A tryptophan on a helix sits among the hydrophobic and charged side chains that make up this binding site on a plasmid stabilization system protein from Bacillota. The binder is a nanobody of 120 residues, numbered sequentially along its chain rather than by an antibody scheme. Nothing here is measured: the structures are computed, and every binding outcome is inferred from them.

Target: MYQVKPKNINRFKHDFERLEKREREKVWQALKTLTEIPVPPNAICLEKNYYRLKIDNIRILYQILDEKIILIGAIVKRNENTYKNWKKYFK

Starting nanobody: QVQLVESGGGLVQAGGSLRLSCAASGSISRLLSMGWYRQAPGKQRELVAAILSGDLTRYGDFVKGRFTISRGNAKNTVYLQMNSLSVEDTAVYYCAAKSLRFLSGPVDYWGQGTQVTVSS

The tryptophan is target W28, touched at the start by binder L32 in CDR1 and L52 in CDR2. CDR2 also meets the target's charged helical residues E17, K21, R24 and E25, while CDR3 lies against I9, F12, K13 and the strand from Q3 to P6. Each variant is built on and compared with the reference, the best design so far, which is initially the starting nanobody.

R58Y, in CDR2, leaves predicted binding about the same. The arginine sits near the like charge of target K32, whereas the tyrosine only grazes W28 and Q29. Removing that possible repulsion brings no net gain, and the mutation is not kept.

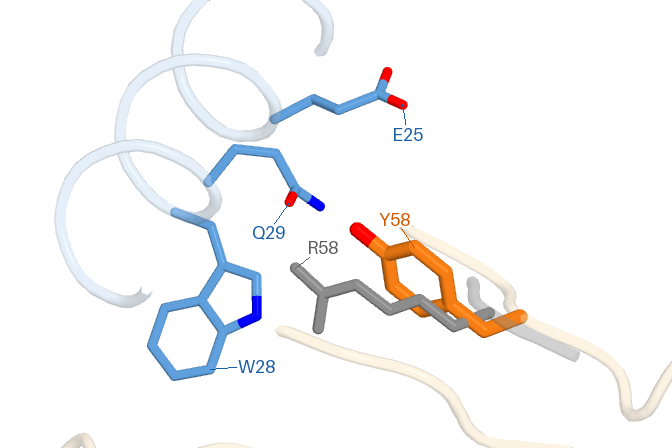
R58Y near target E25, W28 and Q29, with the old side chain gray, the new one orange and target residues blue. Each close-up shows one of several predicted models, with close polar atoms joined by dashes; the description keeps to bonds found in a majority of the models.

D55Y, also in CDR2, comes out far behind in the prediction. The aspartate forms a salt bridge with target R24, which a neutral tyrosine cannot replace. Lost charge or added bulk could be responsible, but the variant has no reliable pose to inspect.

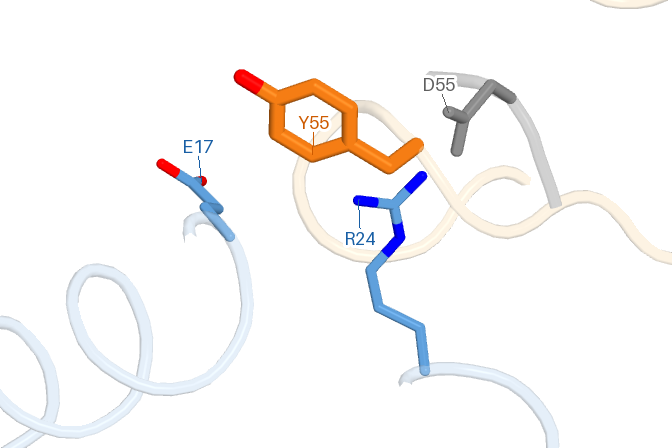
D55Y with target E17 and R24.

With L56H/L100V, predicted binding is much weaker. In the reference, L56 of CDR2 rests against target K21 and E25, and L100 of CDR3 against I9, F12 and K13. Histidine is more polar and valine shorter, so either could spoil the packing, but the modelled complex is uncertain and their effects cannot be separated.

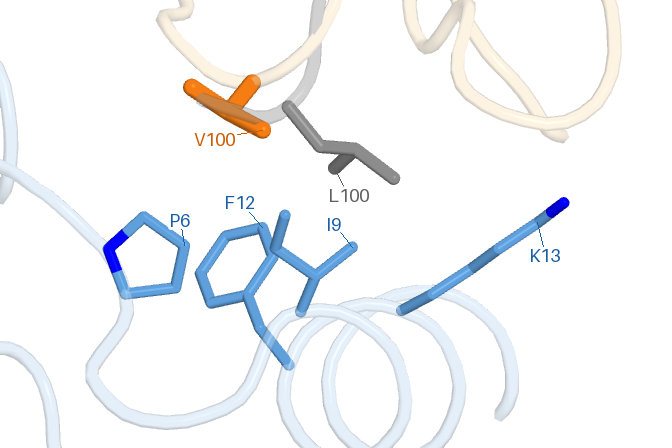
L100V laid onto the reference pose, with target P6, I9, F12 and K13.

R58L/S104I comes out level with the reference and is not carried forward. Binder L58 leans on target W28. In CDR3, I104 gives up serine's hydrogen bond to the target V4 backbone, still touches V4, and reaches W28, L31, K32 and T35. Binder L56 shifts from target K21 to W28, and binder S29 loses its backbone hydrogen bond to K13, so gains and losses may cancel.

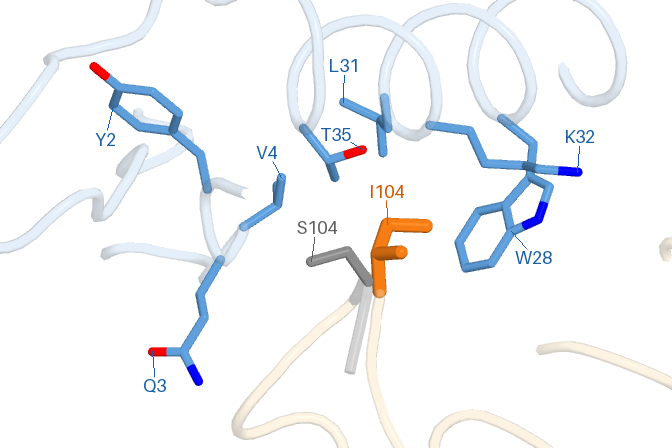
S104I with target Y2, Q3, V4, W28, L31, K32 and T35.

R58V weakens predicted binding, and the nanobody cannot be placed with confidence. Tyrosine removes the same charge at no cost, so the trouble may be valine's short shape, branched close to the backbone.

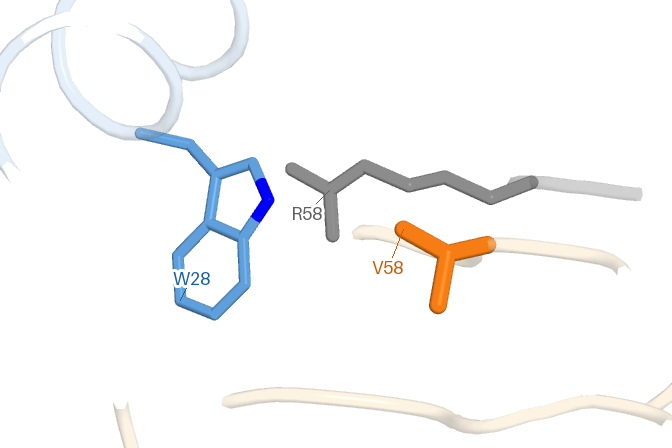
R58V beside target W28.

S104F comes out far ahead in the prediction and becomes the reference. Serine's hydrogen bond is gone, but the ring lies against target V4, W28, L31, K32 and T35, spanning strand and helix. Isoleucine reaches the same residues, so the flat ring may simply fill this largely nonpolar patch better, although the accompanying R58L clouds that comparison. CDR2 adjusts too: L56 leaves target K21 for F16 and W28, and R58 exchanges its closeness to K32 for a salt bridge with E25.

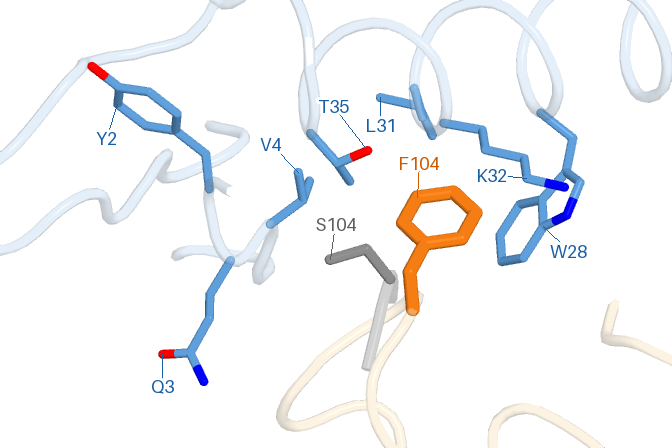
S104F with target Y2, Q3, V4, W28, L31, K32 and T35.

L52R/R101W falls far behind this new reference in the prediction. Binder position 52 still touches target W28, and position 101 in CDR3 only skims the strand before and after. However, binder L56 slips from W28 back to K21, and R58 loses its bridge to E25. A charge beside the tryptophan may unsettle CDR2, though neither mutation is tested alone.

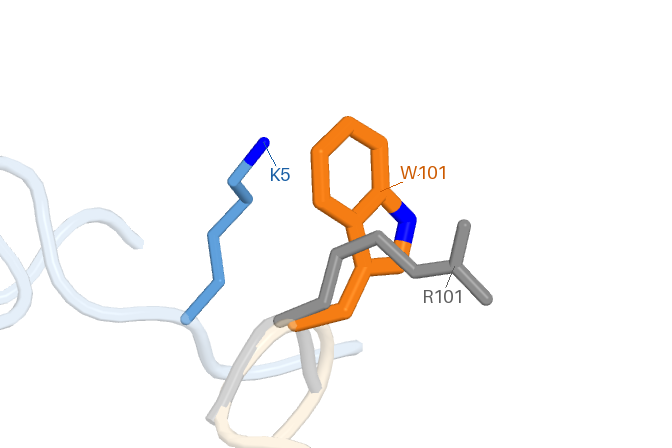
R101W beside target K5.

For L100I/L103E, predicted binding is far weaker, and no dependable pose emerges. Binder L103 normally pairs its backbone with that of target V4 and nestles among V4, P6, F12 and W28. Burying a carboxylate there is probably costly, and the altered branching at binder position 100, against I9, F12 and K13, may add to the loss.

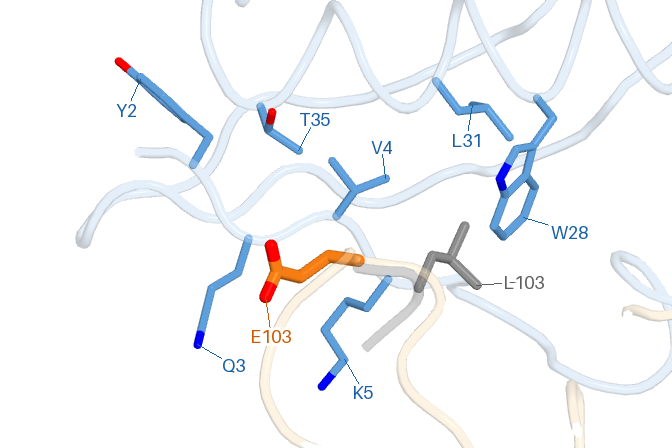
L103E laid onto the reference pose, with target Y2, Q3, V4, K5, W28, L31 and T35.

R58Y, now made alongside F104, comes out behind in the prediction. This time the arginine has a salt bridge with target E25 to lose, and tyrosine finds no lasting contact in return. Binder L56 also lets go of target F16 and R24. A mutation that is neutral in one background can be costly in another.

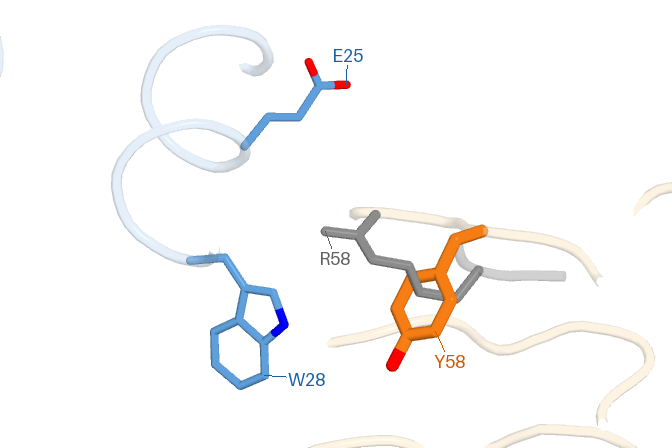
R58Y with target E25 and W28.

L56W/F104P makes predicted binding much weaker and leaves the complex poorly defined. Tryptophan may be too large for leucine's place among target F16, R24, E25 and W28. Proline constrains the CDR3 backbone and lacks phenylalanine's reach across strand and helix, so either mutation could account for the drop.

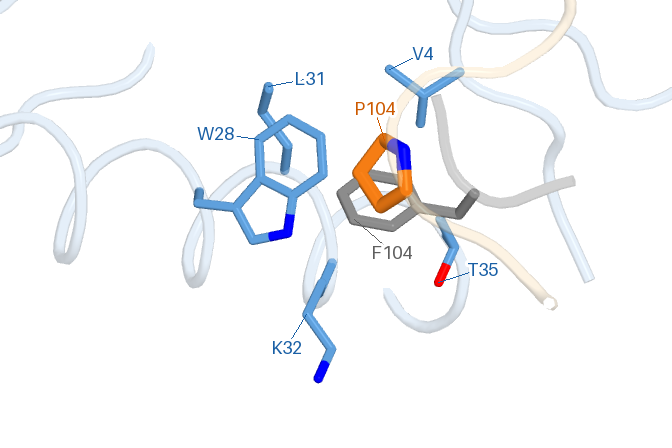
F104P with target V4, W28, L31, K32 and T35.

R30S, in CDR1, makes no appreciable difference to the prediction. Arginine merely brushes target I9 and serine has no consistent partner, which suggests a peripheral position. The reference keeps R30.

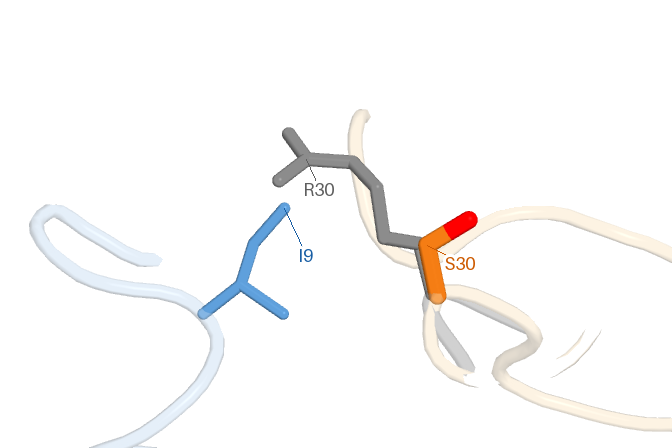
R30S beside target I9.

With S53G, in CDR2, predicted binding is weaker. Serine hydrogen-bonds to target E17, which glycine hardly reaches. Binder L52 gains contact with F16 and D55 regains its bridge to R24, but the G54 backbone hydrogen bond to R24 and the R58 bridge to E25 disappear. Removing the side chain may leave a gap and loosen the loop.

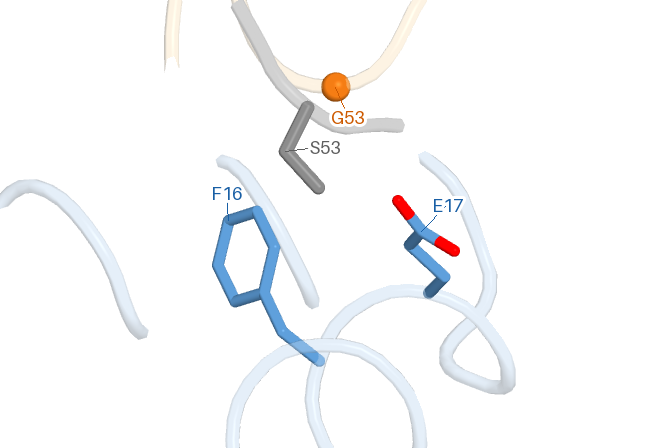
S53G with target F16 and E17.

L52M trails the reference in the prediction. Both side chains lie against target W28, so the contacts do not explain the loss. Leucine's more compact, less flexible shape may suit the ring better.

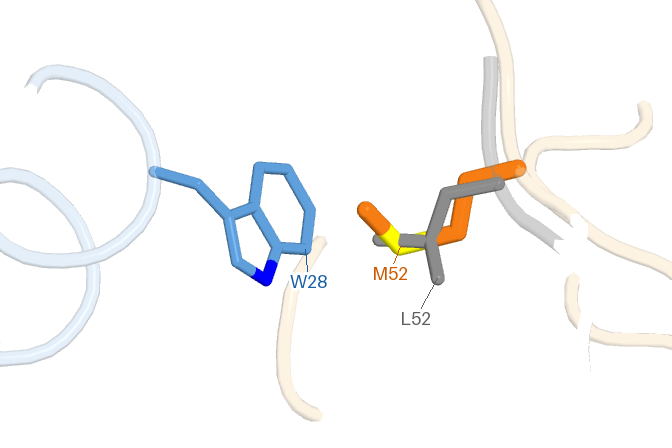
L52M beside target W28.

L52A/L103V comes out far behind in the prediction. Binder A52 still touches target W28, and V103 keeps the backbone pairing and all of leucine's neighbours, though the bridge from R58 to target E25 is lost. Smaller side chains probably fill the same space less snugly, but each mutation's share is unknown.

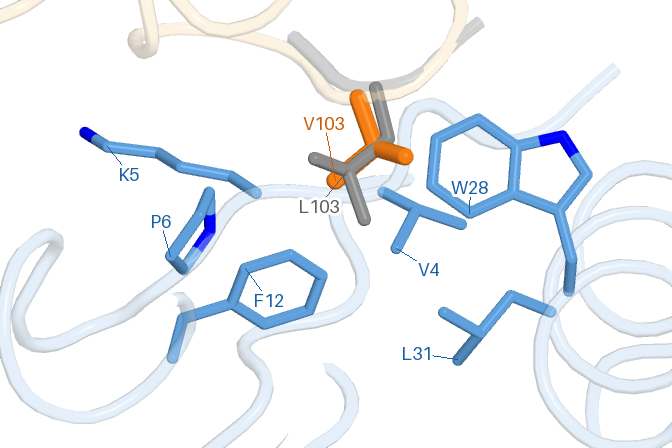
L103V with target V4, K5, P6, F12, W28 and L31.

S53H/F104Y gives much weaker predicted binding. Histidine retains a hydrogen bond to target E17 and packs against it and K13. Tyrosine hydrogen-bonds to the target W28 backbone but loses V4, while binder L56 retreats from F16 and W28 to K21. The hydroxyl may pull the ring away from the strand, though the histidine could also be responsible.

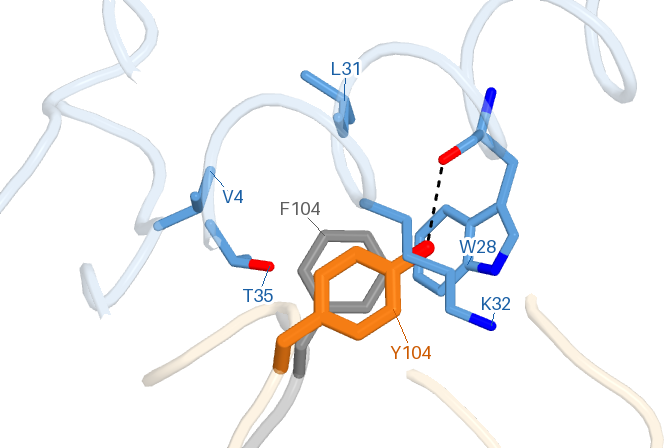
F104Y with target V4, W28, L31, K32 and T35.

L31E/F104W lands far behind in the prediction, with no trustworthy arrangement of the two proteins. The binder's L31, in CDR1, has only a glancing contact with target K13, whereas F104 is closely surrounded. An oversized ring is therefore a plausible cause, but the new charge cannot be ruled out.

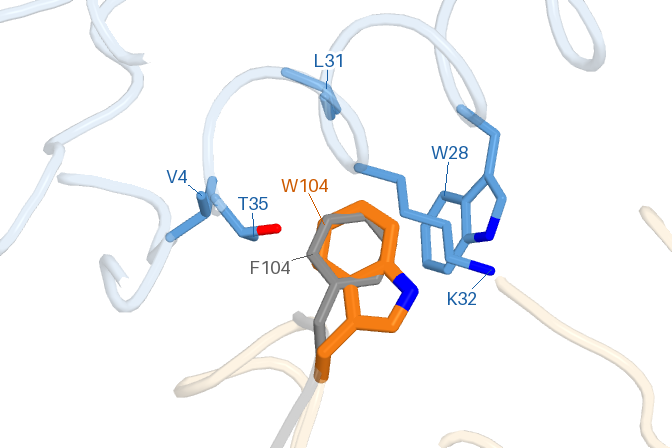
F104W with target V4, W28, L31, K32 and T35.

L103T sharply weakens predicted binding. Threonine keeps the backbone pairing with target V4 and even adds a hydrogen bond to that backbone, yet it loses packing against V4, P6 and F12, retaining only W28. Binder L56 also loses F16 and R24. The extra polar bond apparently cannot repay the lost hydrophobic burial.

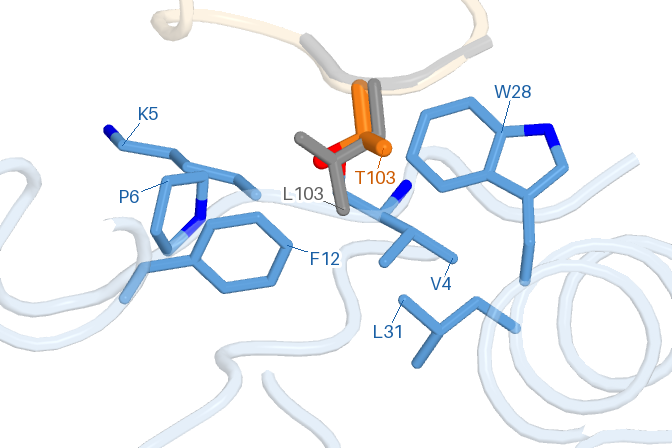
L103T with target V4, K5, P6, F12, W28 and L31.

S53V strengthens predicted binding and joins F104 in the reference. Valine trades the hydrogen bond to target E17 for packing against F16 and E17. Taken with the glycine result, this suggests that covering the helix surface here is worth more than the polar bond.

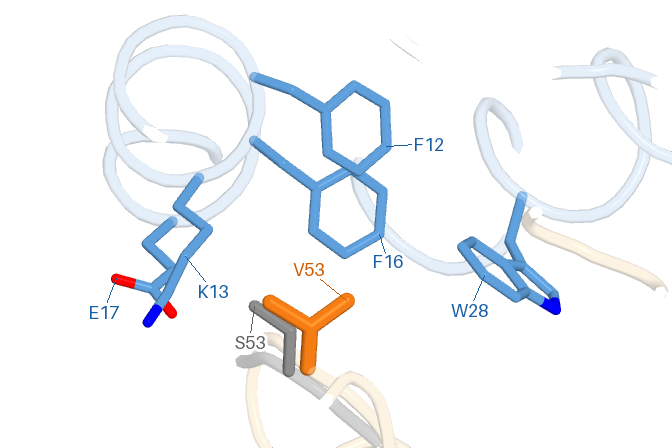
S53V with target F12, K13, F16, E17 and W28.

V53L/F102Y comes out ahead in the prediction, and both mutations are kept. Leucine holds on to target F16 and E17 and extends to F12 and K13. In CDR3, tyrosine rests on target Q3 and K5 just as phenylalanine does. The contacts point toward leucine's longer reach, but the gain can only be assigned to the pair.

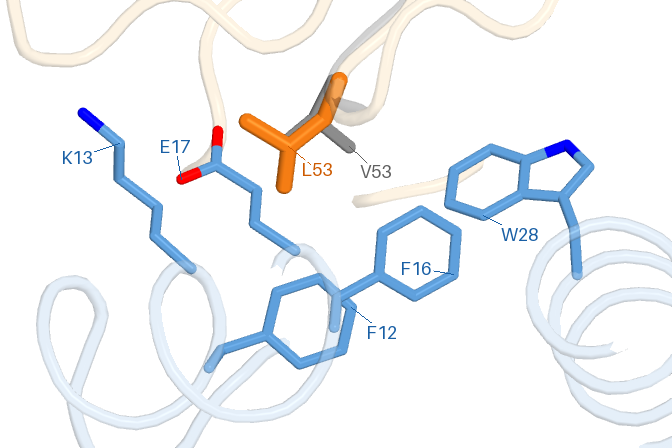
V53L with target F12, K13, F16, E17 and W28.

The best design overall is thus S53L/F102Y/S104F, which is far ahead of the start in predicted binding and has a confidently modelled interface.

Final nanobody: QVQLVESGGGLVQAGGSLRLSCAASGSISRLLSMGWYRQAPGKQRELVAAILLGDLTRYGDFVKGRFTISRGNAKNTVYLQMNSLSVEDTAVYYCAAKSLRYLFGPVDYWGQGTQVTVSS

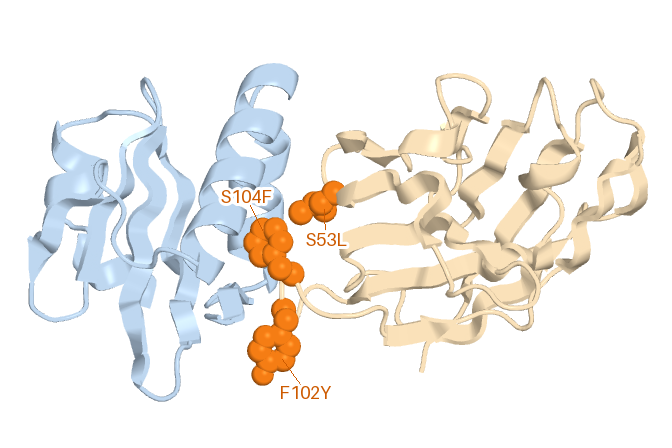
The final complex, with the target pale blue, the binder pale orange and the side chains of S53L/F102Y/S104F as orange spheres.

Against this target, the predictions favor well-fitted hydrophobic side chains around W28, F12, F16 and the neighbouring strand. In CDR3, that means phenylalanine at 104 to span strand and helix, and leucine at 103 to pack while its backbone pairs with target V4, supported by L100 and an aromatic residue at 102. In CDR2, they favor leucine at 52 against W28 and valine or leucine at 53 against F16, with L56 retained and R58 pairing with target E25. D55 is best left in place on the evidence of its one replacement, while position 30 appears tolerant.

The predictions disfavor polar or shorter side chains at 103, glycine at 53, replacement of L52, and removal of R58 once it has a partner. Variants with proline, tyrosine or tryptophan at 104, or with changes at 56 or 100, also fare poorly, although each carries a second mutation. Throughout, close nonpolar fit tends to count for more in predicted binding than an added hydrogen bond.